Nanobody mutations against a HigA antidote protein

The target is a bacterial addiction module antidote protein of the HigA family: MAPVSHPGRLLKRELAARKLSANRLALDIGVPSGRITDILNGRRSITADTAVRLGRYFGNAPQFWLDLQSQYDIAVIERDKGAEIDRQVRPADAA

The starting binder is a nanobody, numbered sequentially: EVQLVESGGGLVQAGGSLRLSCVASGIIFSNHVMAWYRQPPGNERDWVATILIIGPYPADSVKGRFTVSRDNAKNTLYLQMNSLEPEDTATYYCWDINRDIWGQGTLVTVSS

Co-folded model of the target and the binder:
Amino acid sequence: MAPVSHPGRLLKRELAARKLSANRLALDIGVPSGRITDILNGRRSITADTAVRLGRYFGNAPQFWLDLQSQYDIAVIERDKGAEIDRQVRPADAA
Amino acid sequence: EVQLVESGGGLVQAGGSLRLSCVASGIIFSNHVMAWYRQPPGNERDWVATILIIGPYPADSVKGRFTVSRDNAKNTLYLQMNSLEPEDTATYYCWDINRDIWGQGTLVTVSS
């Protein structure tokens, strides 16, 4: 099974490259520092509000952060519940 | 052994194009989050582009000039670099974010 990587890993890389603390990032984008540290440690999802703020700050498309989060969320469900879901869901009009 | 191997770097004149490749061996990366980073001489690694299952996301600094793509059948990540300028001179690395592994890098030198 492929390993699952929380979006916080990429955010952590960006902070390290810029020598930027979680507290400084939080201050610069106007959010509580706990939000950032929780994302970095994989305990919190990136919401639309956070994605827009990160996009403005880092100069990437705001949609990038949301899409990264969505891919992670799907991967977690597949890993944790995929077999159960396969048993419960009957495909529509299976060929 | 899992490896990422970049290639395609070299010397190119300003305004030129290069296509970098990153070949993965020992893994299937078709559903991984993959990225290109670059390290200009004497500077830190800088984000270039990331590719998700749903598509690519270039950094604003290279948007419109660089395109990241992948060929899952060949287990290969690509970076197409157009309209190159001297500030694009760097060692380019690919990164498998899911496995947290990096390639060795390939040097791109853009001369004026």

Every structure and binding outcome here comes from computation, with nothing measured.

Problem: The binder's CDR2 residue L52 rests on target D67, L68 and Q71. Is L to H at position 52 predicted to be harmful or helpful?

Solution: Very harmful. No reliable pose emerges. A polar ring probably suits this spot less well than leucine.

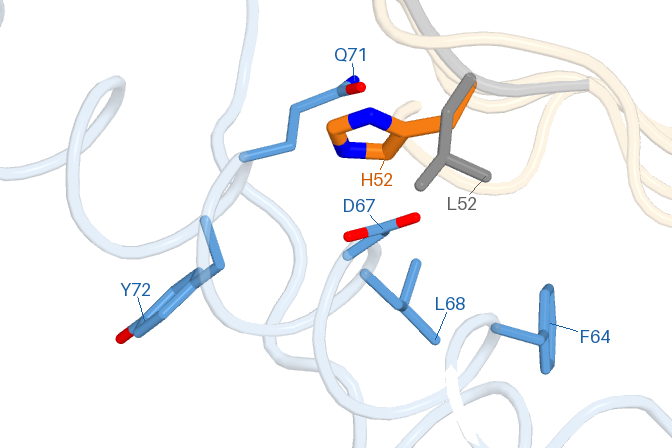
L to H at position 52 near target D67, L68 and Q71, overlaid on the earlier pose, with the old side chain gray, the new orange and the target blue. Here and below, any dashes link polar atoms that lie close in one sampled model; only those that persist from model to model count as bonds in the text.

Problem: Binder N31, in CDR1, hydrogen-bonds through its backbone to target Q71, while Y57, in CDR2, lies against target F64 and hydrogen-bonds to D67. Is the predicted effect of N to D at position 31 with Y to N at position 57 enhancing, neutral or detrimental?

Solution: Strongly detrimental, with no dependable pose. Losing the ring beside F64 may matter, but neither mutation is isolated.

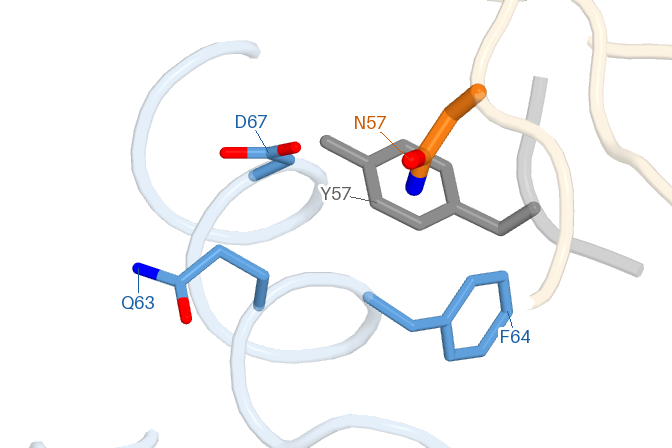
Y to N at position 57, near target F64 and D67.

Problem: Binder R99, in CDR3, touches target P3. How would R to D at position 99, L to F at 52 and Y to N at 57 be expected to fare?

Solution: Likely far worse than the working design. The pose is unresolved, and any of these mutations could be responsible.

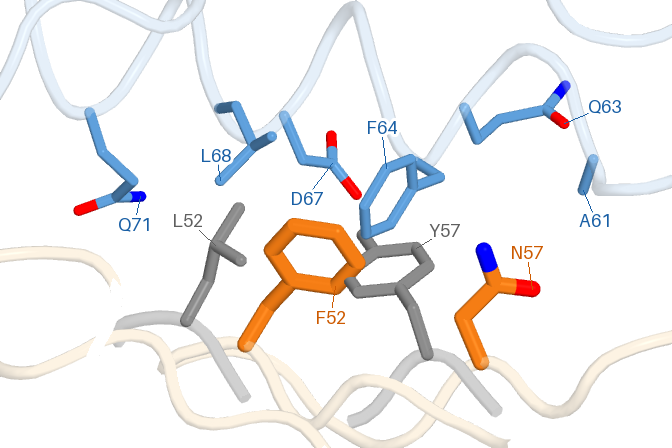
L to F at position 52 and Y to N at 57, near target F64, D67 and L68.

Problem: In CDR2, T50 touches target F64 and I54 touches target D67. Is T to V at position 50 with I to V at 54 predicted to harm or help?

Solution: It helps, and this becomes the working design. V54 keeps its contact, and V50 reaches target L10 as well as F64. A methyl replacing a hydroxyl plausibly suits those hydrophobic neighbors, though the credit is shared.

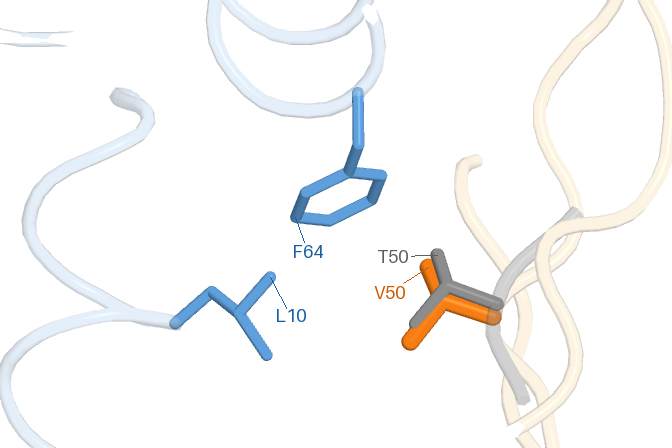
T to V at position 50, near target L10 and F64.

Problem: The backbone of binder I53 hydrogen-bonds to target Q71, and that of I97, in CDR3, to target S5 and R9. Classify the predicted effect of I to P at position 53, I to V at 97 and R to E at 99.

Solution: Detrimental. E99 still touches target P3, but the bonds to Q71 and S5 disappear. Proline lacks a backbone NH and restricts the loop, which may explain the Q71 loss.

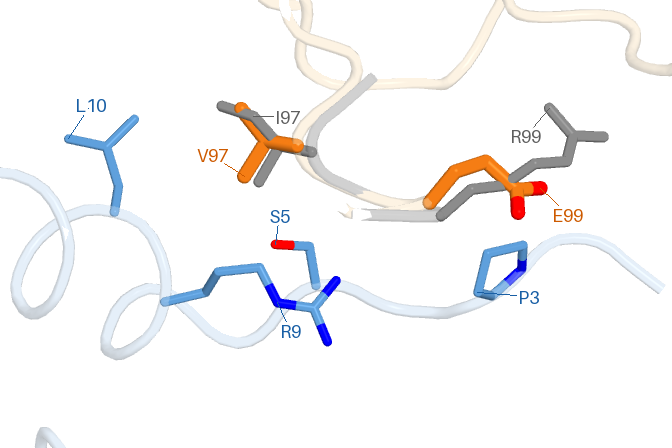
I to V at position 97 and R to E at 99, near target P3, S5 and R9.

Problem: How would I to V at position 97 alone, beside target S5 and R9, be expected to fare?

Solution: Likely better, and it is carried forward. V97 loses the S5 bond but holds target R9 and gains L10, perhaps because it sits closer. The previous setback therefore points to position 53, 99 or both.

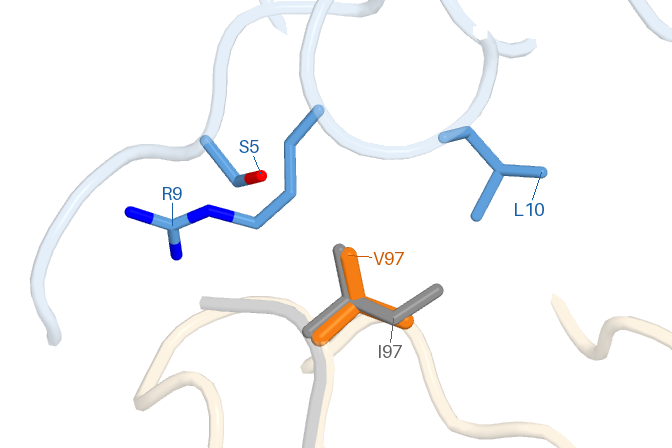
I to V at position 97, near target S5, R9 and L10.

Problem: Binder L52 now contacts target F64, D67 and L68. Is L to F at position 52 predicted to be harmful or helpful?

Solution: Very harmful, leaving no credible pose. Phenylalanine is hydrophobic too, so leucine's size and shape seem to matter.

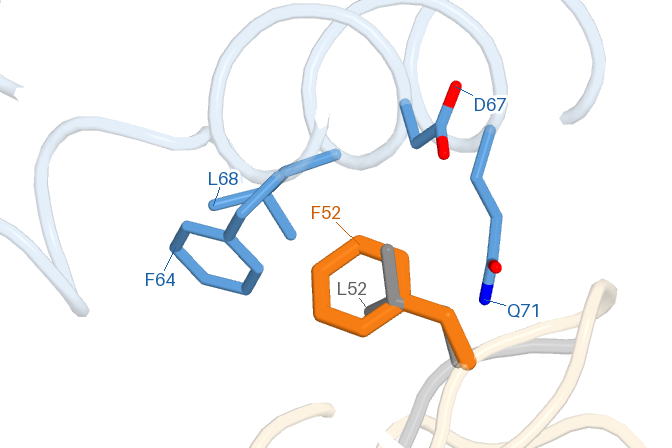
L to F at position 52, overlaid on the earlier pose near target F64, D67 and L68.

Problem: Binder Y57 still hydrogen-bonds to target D67. Classify the predicted effect of Y to F at position 57.

Solution: Strongly detrimental, with no reliable pose. Only the hydroxyl is removed, suggesting that this design depends on its bond.

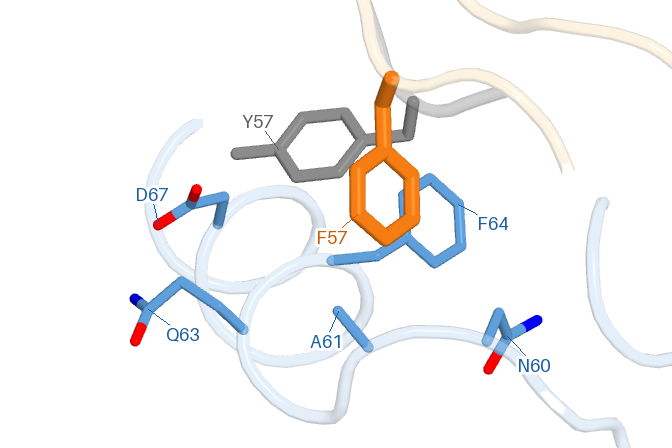
Y to F at position 57, overlaid on the earlier pose near target F64 and D67.

Problem: Binder N31 now only grazes target A2 and Q71. How would N to S at position 31 be expected to fare?

Solution: Likely on par, so the working design stays. S31 recovers the backbone hydrogen bond to Q71, apparently too little to matter alone.

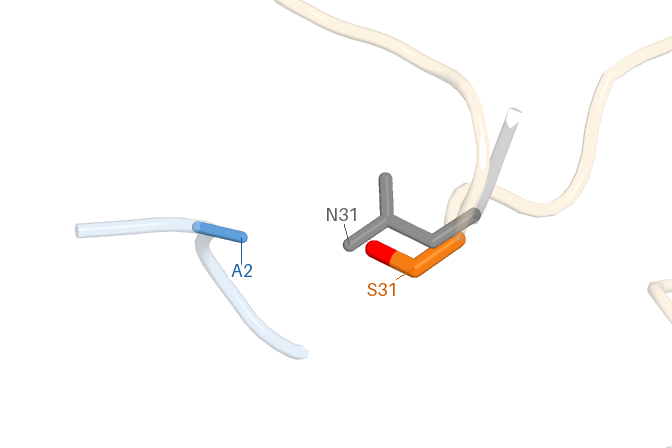
N to S at position 31, near target A2.

Problem: Binder L52 lies against target F64, D67 and L68, and R99 against target P3. Is L to K at position 52 with R to I at 99 predicted to harm or help?

Solution: It does great harm, and no pose is trustworthy. Although D67 offers an opposite charge, lysine probably fits poorly beside F64 and L68. I99 may also contribute.

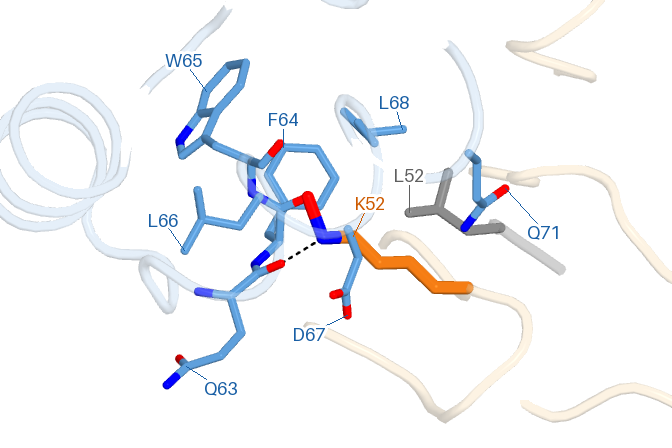
L to K at position 52, near target F64, D67 and L68.

Problem: Binder V50 touches target F64, and V54 touches target D67. Classify the predicted effect of V to N at position 50 with V to K at 54.

Solution: Strongly detrimental, even though K54 forms a salt bridge with D67. N50 still meets F64, but the binder's framework W47 leaves target L10 and E14. A polar amide in a hydrophobic patch is the likelier cause.

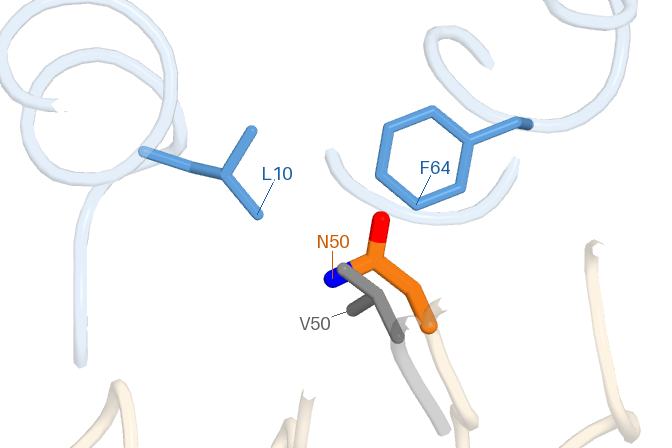
V to N at position 50, near target L10 and F64.

Problem: With binder V50 on target F64 and I53 bonded to target Q71, how would V to T at position 50 plus I to P at 53 be expected to fare?

Solution: Likely far worse. T50 keeps F64, but the Q71 bond goes and binder W47 again leaves target L10 and E14. Added polarity and a constrained backbone may both cost something.

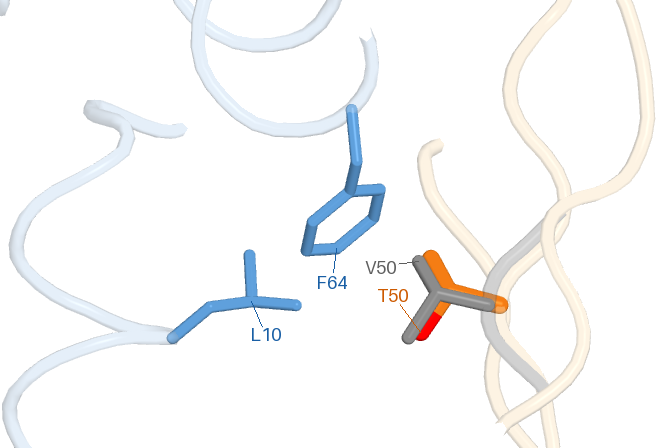
V to T at position 50, near target L10 and F64.

Problem: At the sites facing target F64, Q71 and D67, are V to N at position 50, I to P at 53 and V to K at 54 together predicted to be harmful or helpful?

Solution: Very harmful. Each still touches its partner, but the Q71 bond is lost, K54 makes no salt bridge, and binder Y37 leaves target R13. The same polarity and backbone penalties may apply.

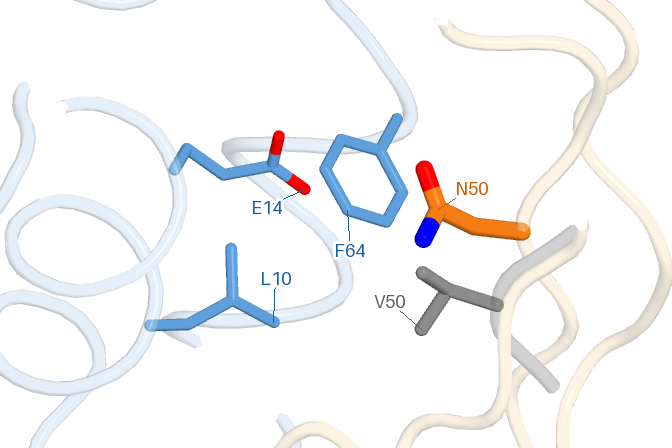
V to N at position 50, near target L10, E14 and F64.

Problem: In CDR3, W95 covers target R9, L10 and R13, while N98 hydrogen-bonds to target P3 and R9. Classify the predicted effect of W to Y at position 95 with N to E at 98.

Solution: Strongly detrimental. E98 trades its P3 bond for bonds to target S5, while Y95 keeps only R13. Tryptophan's broad ring is probably hard to replace, though both mutations may contribute.

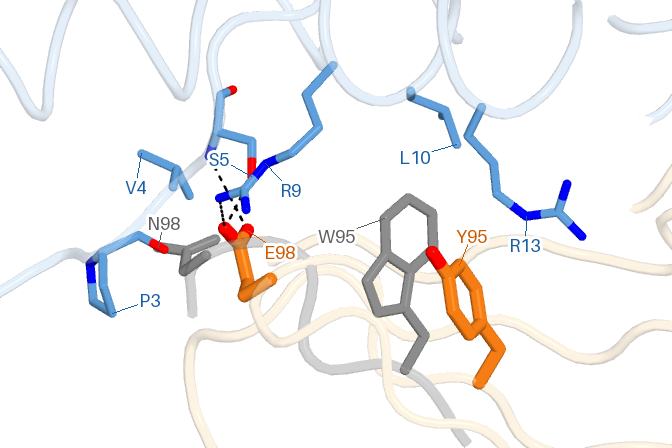
W to Y at position 95 and N to E at 98, near target S5, R9, L10 and R13.

Problem: Binder F29 (CDR1) and A59 (CDR2) have no steady target contact, while V50 meets target F64. How would F to I at position 29, V to N at 50 and A to M at 59 be expected to fare?

Solution: Likely far worse, with no dependable pose. N50 is again a suspect, without being isolated.

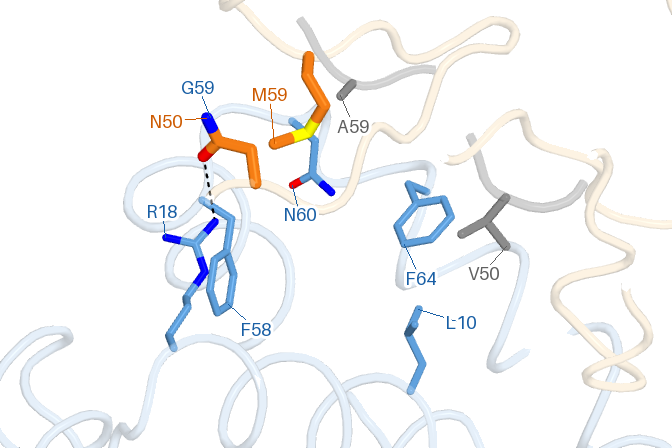
V to N at position 50 and A to M at 59, near target F58, N60 and F64.

Problem: Binder V54 touches target D67, and A59 has no steady partner. Is V to K at position 54 with A to M at 59 predicted to harm or help?

Solution: Neither, and the working design stays. K54 forms the salt bridge and M59 reaches target F58 and N60, but binder W95 loses target R9, so gains may offset losses. This tolerance strengthens the suspicion of N50.

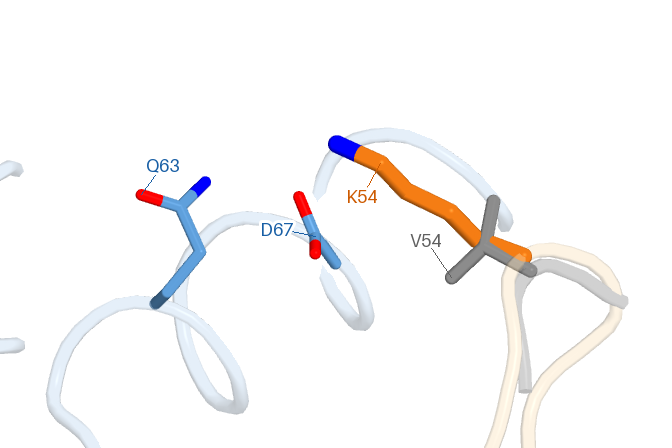
V to K at position 54, near target Q63 and D67.

Problem: In CDR1, N31 and H32 brush target A2 and Q71, while V54 meets target D67. Classify the predicted effect of N to S at position 31, H to N at 32 and V to K at 54.

Solution: Enhancing, and all are carried forward. S31 bonds through its backbone to Q71, N32 grazes target P3 and Q71, and K54 touches D67 without a salt bridge. Binder V97 loses target L10, but F29 now settles on target M1, A2 and P3. CDR1 may be better seated, though no single mutation can claim the gain.

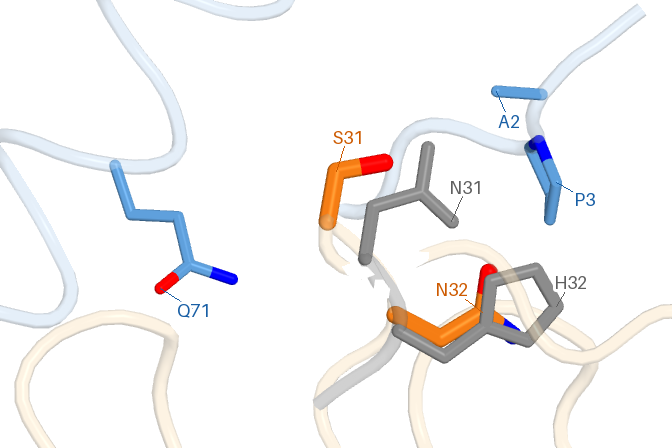
N to S at position 31 and H to N at 32, near target A2, P3 and Q71.

Problem: Binder Y57 still lies on target F64 and bonds to D67. How would Y to F at position 57 be expected to fare now?

Solution: Likely on par, and it is not adopted. F57 keeps F64 and loses D67. The hydroxyl that mattered earlier seems dispensable here, perhaps because the new CDR1 contacts steady the complex.

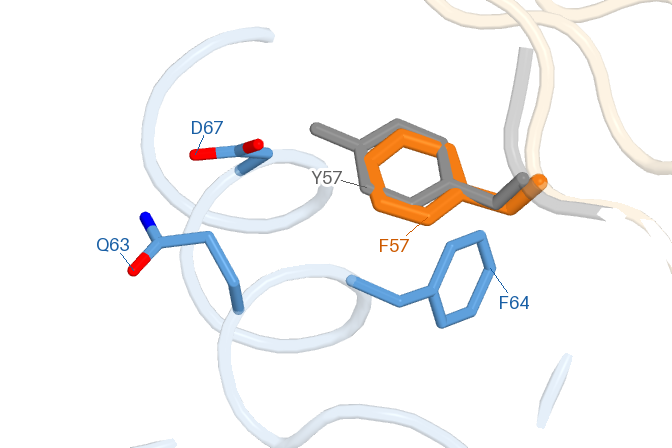
Y to F at position 57, near target F64 and D67.

Problem: At that same site beside target F64 and D67, is Y to E at position 57 predicted to be harmful or helpful?

Solution: Very harmful, with no credible pose. Glutamate removes the ring and probably repels D67.

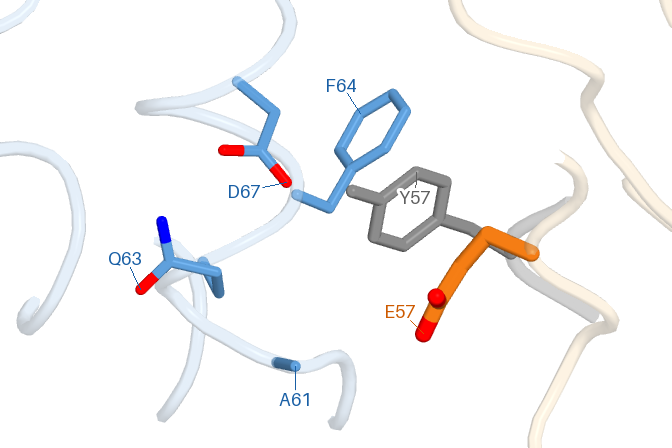
Y to E at position 57, overlaid on the earlier pose near target F64 and D67.

The best design carries S31, N32, V50, K54 and V97, and is predicted to bind far better than the start: EVQLVESGGGLVQAGGSLRLSCVASGIIFSSNVMAWYRQPPGNERDWVAVILIKGPYPADSVKGRFTVSRDNAKNTLYLQMNSLEPEDTATYYCWDVNRDIWGQGTLVTVSS

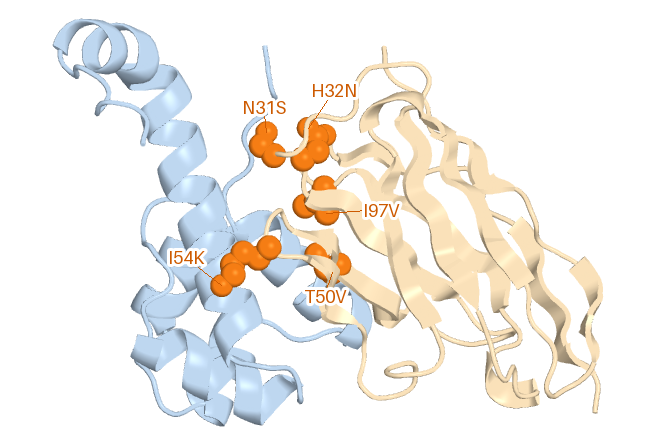
The final complex, with the target pale blue, the binder pale orange and mutated side chains as orange spheres.

The predictions favor a hydrophobic core against the target's helices: binder V50 on L10 and F64, L52 on F64 and L68, and W95 across R9, L10 and R13. They favor an aromatic ring at binder position 57, with tyrosine the safer choice because its bond to target D67 matters in some backgrounds. Around this core, binder S31 and I53 bond through their backbones to target Q71, valine is preferred to isoleucine at 97 beside target R9, and F29 covers the target's N-terminus. Position 54 accepts valine or lysine.

The predictions disfavor histidine, phenylalanine and probably lysine at binder position 52, and glutamate at 57. Polar residues at 50, proline at 53 and a smaller ring at 95 also look unfavorable, although each is tested only alongside other mutations. A new salt bridge or hydrogen bond does not appear to compensate for disturbing the core.